# Binder mutations against a Streptomyces ATP/GTP-binding protein

The target was an ATP/GTP-binding protein from Streptomyces, possibly a single domain of it. Its binding site was made of loops that mixed valines and a methionine with charged side chains and accessible backbone.

Target sequence: MASVITKEKSDGRSYVRRAMVKLEELGLAETNGKDGKQAGTRTAGPGAPTIEPEAVARKAAASMRLAGPKVAGPRAAGTYVVGMPMWMWAEPSPSTFGPVSASATAGGVTVTATARVTSVRWSMGDGATVTCHGPGTPYRKSREVTESPDCGHLYERPSYDEPDGRYRGTATSTWTVTWSAPALGDGGQFTETRQTPFTVDVREVQVVNTR

The starting design, a 94-residue minibinder: EKHFLAFDIDELLENMGESPNMDQAEFVDKLFERLGMEILSKQKEGALYMYVLKQGDDIFNAFLQLEERDVFFASTNKKAMKELLKEFEEKGFI

The two are predicted to dock like this:
């Protein structure tokens, strides 16, 4: 059995979740705690693999329940107009943007991992892709409608010809997981992605401007 | 390049002395009249009203989003849009 500790930060408070899991759920071999413990010419027992700290870190990351972005713009019920600046944004939370931390102990080695979203790639359903480096800025009503300061798009065609009359998009977050195993003098990082689908209803009106 | 101006219906209702419970489509018809605008076209698609409006020699599109309680104006004429915003201010609508 191994201990997996997950630390989350919400509303300015840190939450700690501890779970006991079997070593096979962490992807570690079902072996005794063999670690070169026999002296002399002893043969180590068969089959105990070396602890791979990144593999433990990946299992710790799995316990974090990393989620795709919670898309808040475009709004699911919203109707948009060709040429109107679109503000793409997602509600940040520990499970959708981080930071989230977890640790796992296997074979006497503790691996600590911290995950956070480092980018979101928006496939807008019209063939465009926009990469944003944060959750985006929540749409703010303003007198003069402007482009998003950090994550935006302009639709040039209405969505009438798309399935159900809506563009089908995907927001893909890239989670960067940084881990350390101090007892081994080891550390590293890896990425994982999560996706959230969304749709956008884009209408077009005849704009007549004679000057 | 299109320019957009957005106005909050509740702010307009308050500043124009109208009931907060007034029907939005009825209200914007009154708003357009107060702005001296002729409705050339009016179309409803779900919770979105779409208008083509004439004010003197200027043509605007307007969009009433019932769910969001917003009315948008759009035009490619930047000068006309600046004058429209100024008119809202001068008439005390905002």

All structures here were modelled, so every effect on binding is a prediction rather than a measurement. Each step was built on and compared with the best design so far, which I'll call the reference.

## The R143 patch and the sheet face

Step 1 was I94→V, and you can think of it as neutral for predicted binding. Both residues, at the binder's C-terminus, rested against target R143, so isoleucine's extra carbon seemed dispensable. The starting design remained the reference.

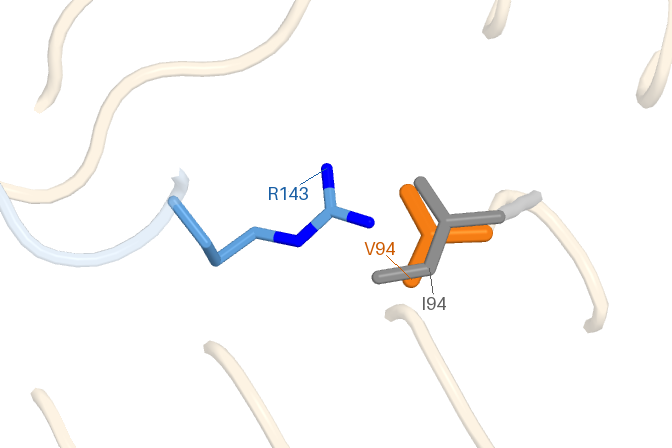
I94→V beside target R143, with the old side chain gray, the new one orange and the target's residues blue. Throughout, dashed lines are the polar contacts of just the one model drawn; the text follows the consensus of the predictions, so the two can differ.

Step 2, F7→I in strand 1, left the design a weaker predicted binder. The phenyl ring had lain against target R143, which isoleucine only grazed, and binder L5 shifted from target E144 to R143. A flat ring probably suited arginine's long, flat-tipped side chain better than a branched one did.

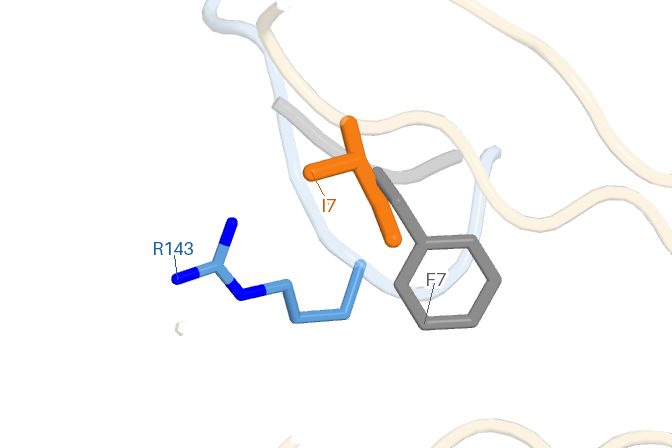
F7→I next to target R143.

Step 3 was Q65→F in strand 4, and honestly, the prediction looked like a big step backward. Glutamine had hydrogen-bonded to the backbone of target T79, whereas the mutant could not be placed reliably on the target. Phenylalanine's lack of a side-chain donor was a plausible cause, though there were no dependable new contacts to check.

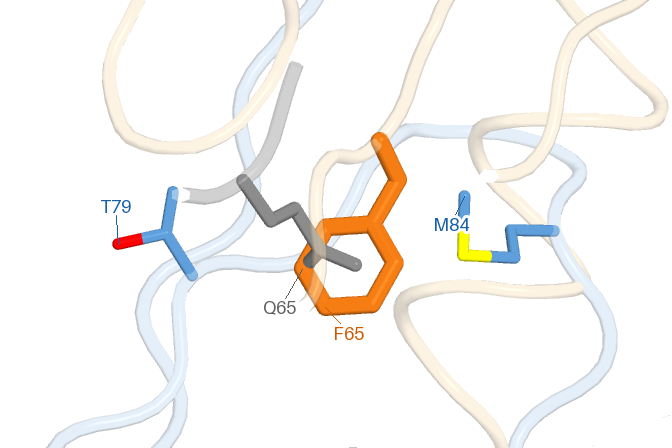
Q65→F laid onto the earlier design's pose, with target T79 and M84.

Think of step 4, I59→V in strand 4, as making no real difference to modelled binding. Isoleucine had only brushed target T210 and valine made no consistent contact, so there was apparently little to lose.

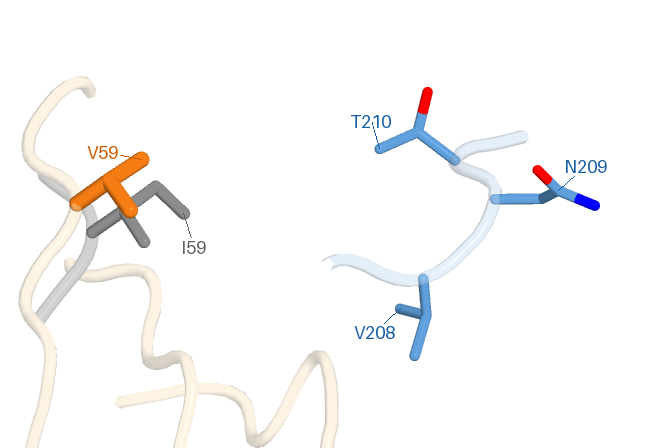
I59→V near target V208, N209 and T210.

Step 5, F72→H in strand 5, left an equally good binder by prediction. Phenylalanine had sat against target M84 and V145, while histidine just skimmed those two and Y139. New contacts from binder F63 to target M84 and binder L5 to target R143 may have compensated.

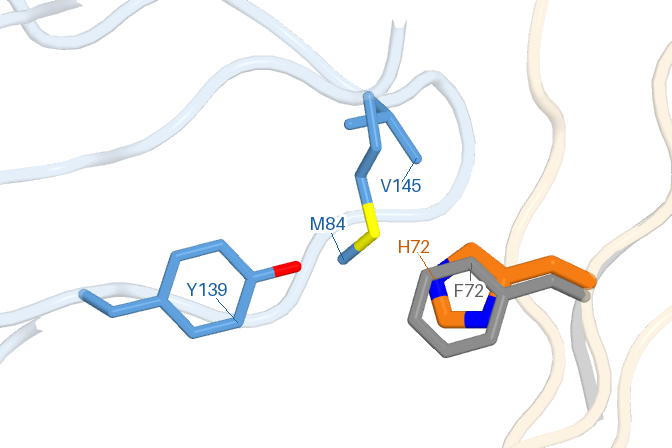
F72→H among target M84, Y139 and V145.

Step 6 paired F7→D with I59→N, and frankly it looked like a setback for predicted binding. Aspartate traded the ring's packing on target R143 for a salt bridge, and binder L5 again moved from target E144 to R143. Asparagine settled against target V208 and hydrogen-bonded to its backbone. The new polar contacts apparently did not make up for the missing ring.

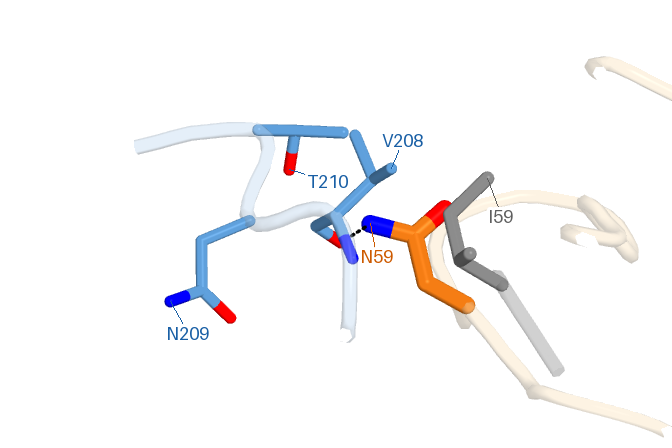
I59→N near target V208, N209 and T210.

Step 7 combined N61→I and F63→H in strand 4, best thought of as a neutral pair in the model. Binder position 61 stayed against target V205, while histidine kept phenylalanine's contact with target V81 but lost V205. Binder L5 and A6 gained contacts with target R143. Either mutation could have masked the other's effect.

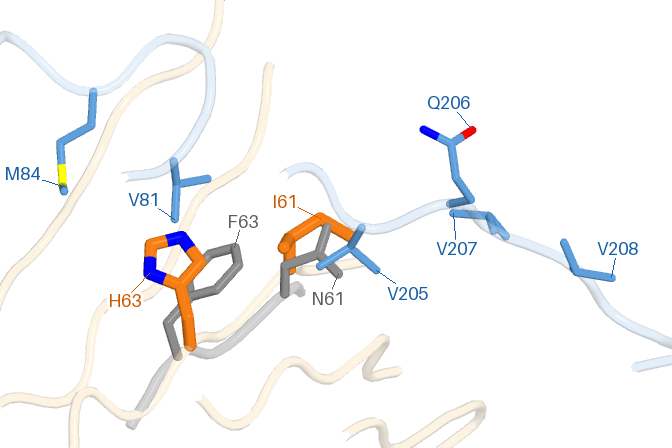
N61→I and F63→H with target V81, M84 and V205 through V208.

Step 8, F7→D alone, left the design a far weaker predicted binder. The model gave no trustworthy pose to replace the one with the ring against target R143, so an opposite charge seemed a poor substitute for aromatic packing. The milder loss in step 6 suggested that I59→N had cushioned this mutation.

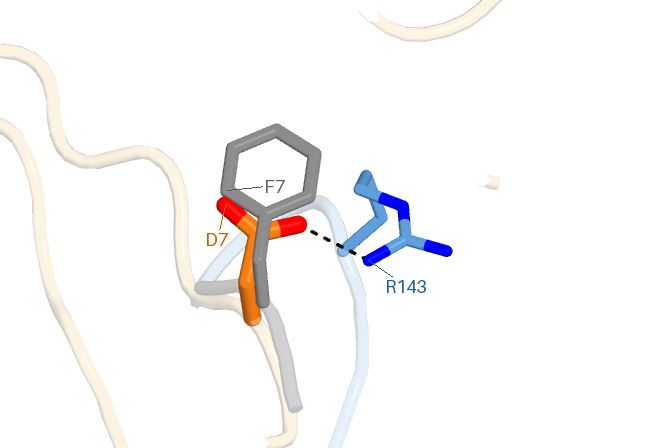
F7→D with target R143.

## Around target R203 and K141

Step 9 was E45→K in strand 2, which honestly looked like a step backward in computed binding. Lysine still lay against target R203, but glutamate's salt bridge was gone, as was the contact between binder F4 and target P85. Putting two positive charges together was the likely problem.

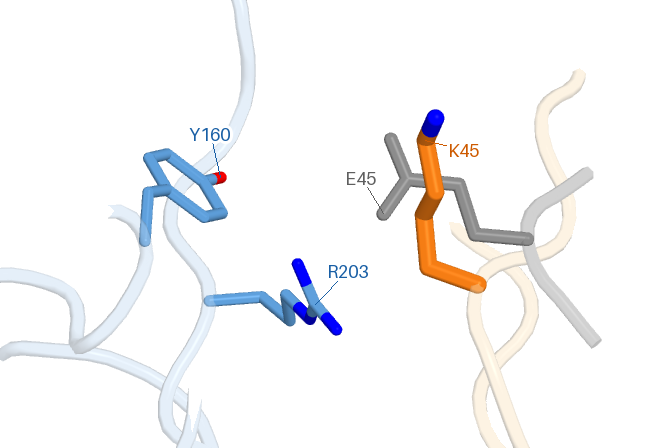
E45→K beside target Y160 and R203.

Think of step 10, A6→Q in strand 1, as an upgrade to predicted binding. Alanine had offered only a backbone-to-backbone hydrogen bond with target R143. Glutamine kept it, added another backbone bond to R143, hydrogen-bonded to target Y139 and leaned on target K141. Binder L5 also picked up target R143. The long polar side chain seemed to reach parts of this loop that a methyl could not, and the variant became the reference.

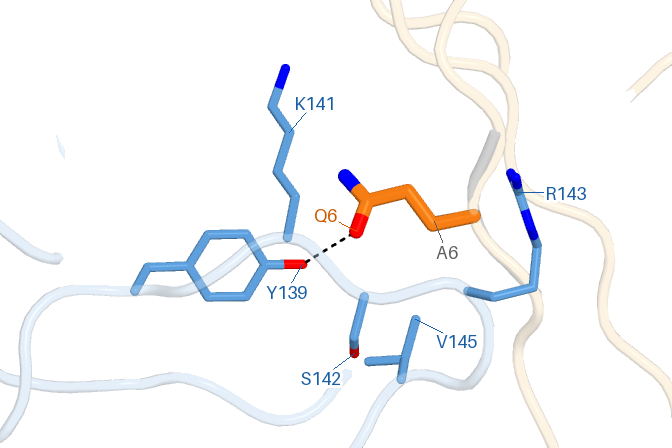
A6→Q with target Y139, K141, S142, R143 and V145.

Step 11, N61→E with D70→E, left the design a stronger predicted binder, and both were carried forward. Binder position 61 still touched target V205, and position 70, in strand 5, kept its packing and salt bridge with target K141. Elsewhere, binder F4 gained target V81 and binder M50 gained target E204. Longer side chains may have eased the fit, but the contacts gave no clear explanation, and neither mutation could be credited alone.

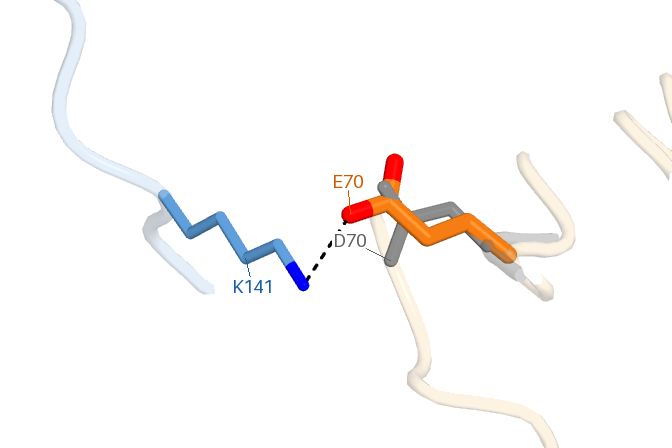
D70→E next to target K141.

## Along the target's loop backbones

Step 12 was Q65→Y, and honestly, it looked like an improvement in the model. Tyrosine preserved the hydrogen bond to the backbone of target T79 and also packed against that residue. Set beside phenylalanine in step 3, albeit in an earlier background, this pointed to the hydroxyl as what made a ring workable here. Binder D8 gained a salt bridge to target K141, while binder Q6 lost target Y139 and K141, and binder L48 lost target T79. This became the reference.

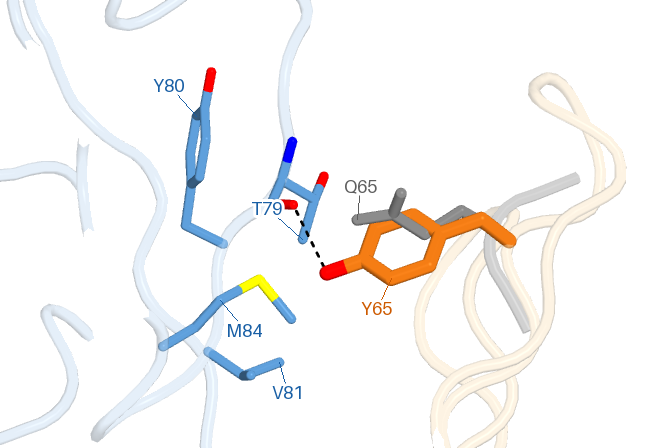
Q65→Y with target T79, Y80, V81 and M84.

Think of step 13, F4→W in strand 1, as an even trade for predicted binding. Tryptophan retained phenylalanine's packing on target V81, G83, M84 and V145 and its backbone pairing with V145, adding contact with P85 and a hydrogen bond to the G83 backbone. More contacts appeared elsewhere, including binder Y65 on target M84. Why these brought no gain was unclear, and F4 stayed.

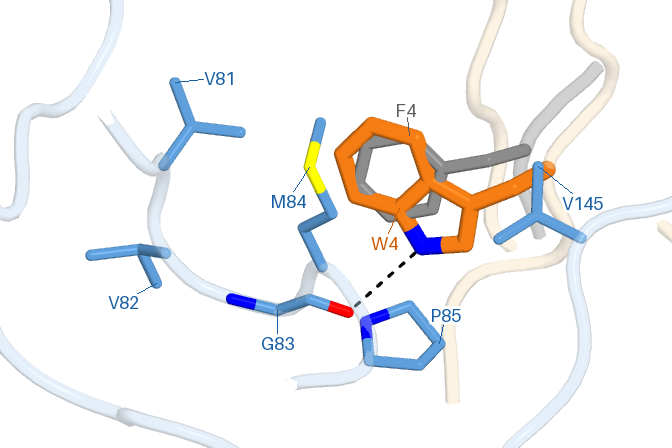
F4→W against target V81 through P85 and V145.

Step 14, Q6→S with E45→Y, left a binder expected to be weaker. Serine kept the backbone bonds to target R143. In the reference, binder E45 had both packed on and hydrogen-bonded to target Y160, besides forming its salt bridge with target R203; tyrosine merely lay against R203. Binder E70 also lost its salt bridge to target K141. This step alone could not divide the blame.

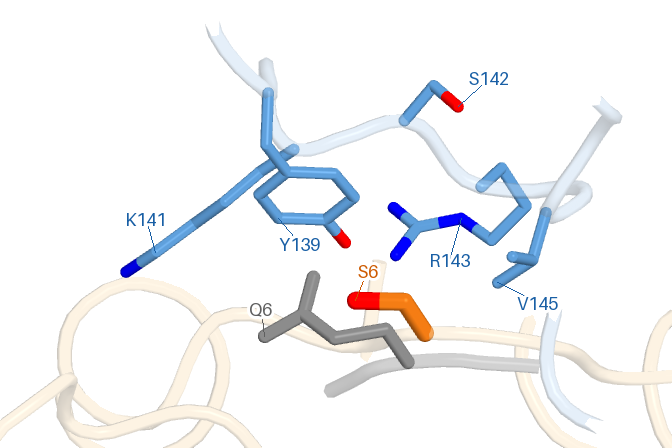
Q6→S with target Y139, K141, S142, R143 and V145.

Step 15, Q43→V in strand 2, frankly looked like a wash in the prediction. Glutamine had hydrogen-bonded to the backbone of target Q206, and valine found no lasting partner, so that bond probably contributed little.

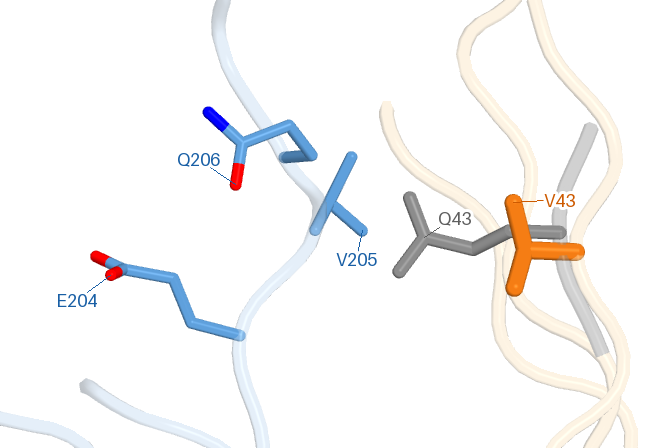
Q43→V near target E204, V205 and Q206.

Think of step 16, Q6→S alone, as a downgrade to modelled binding. The backbone bonds to target R143 survived, so the residue's own contacts did not explain it. The effect may have been indirect: despite some gains elsewhere, binder E45 lost target Y160 and binder E70 lost its salt bridge to target K141. Serine could therefore have accounted for step 14, leaving the effect of E45→Y unsettled.

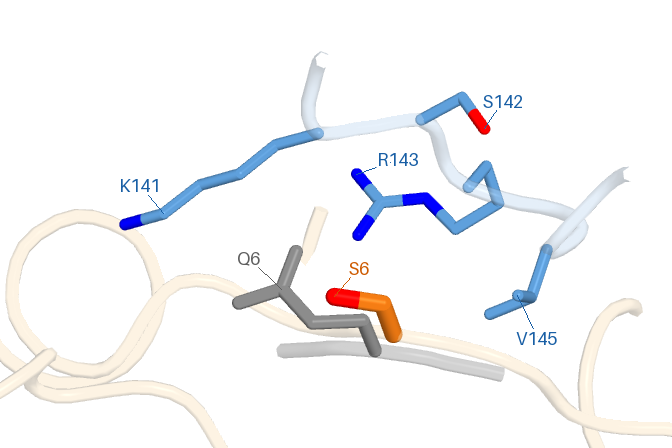
Q6→S beside target K141, S142, R143 and V145.

Step 17, D58→K with F72→H, left predicted binding about as good as before, and the reference stood. Binder position 58, in strand 4, had no stable target contact either way. Histidine kept target M84 but lost V145. Binder Q6 picked up target Y139, S142 and V145 while binder Y65 let go of target T79, changes that may have offset each other.

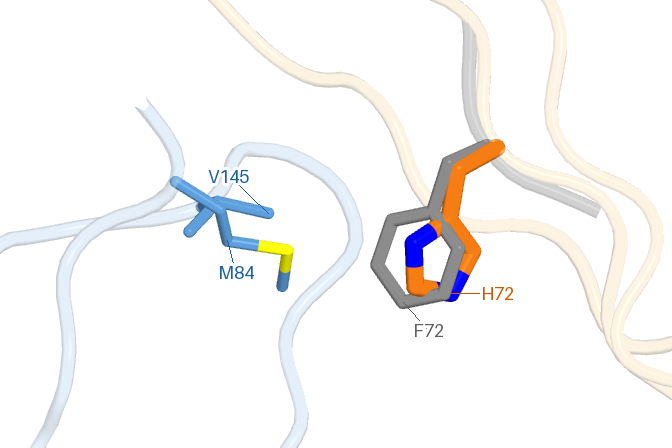
F72→H with target M84 and V145.

## The interface as a whole

The best design came from step 12 and carried A6→Q, N61→E, Q65→Y and D70→E. It was predicted to bind far better than the start, with a confidently modelled interface.

Its sequence: EKHFLQFDIDELLENMGESPNMDQAEFVDKLFERLGMEILSKQKEGALYMYVLKQGDDIFEAFLYLEEREVFFASTNKKAMKELLKEFEEKGFI

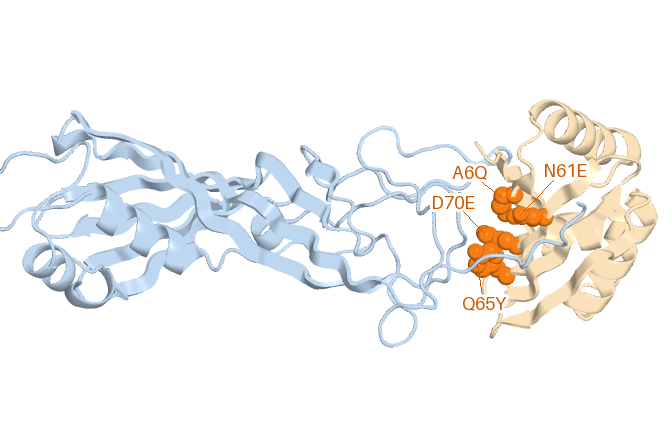
The final complex, with the target pale blue, the binder pale orange and side chains that differ from the start as orange spheres.

The predictions favored a first strand that paired its backbone with target R143 and V145. Along it, they preferred phenylalanine at binder position 7 and glutamine at 6, and accepted phenylalanine or tryptophan at 4 on the patch around target M84. Tyrosine at binder position 65 offered target T79 both packing and a hydrogen bond. Acids at binder positions 45 and 70 suited target R203 and K141, with the glutamates at 61 and 70 supported only as a pair.

Binder positions 43, 59 and 94 tolerated valine, and 72 tolerated histidine. The mutations to avoid, by these predictions, were isoleucine or especially aspartate at 7, serine at 6, lysine at 45, and a ring with no hydrogen-bond donor at 65.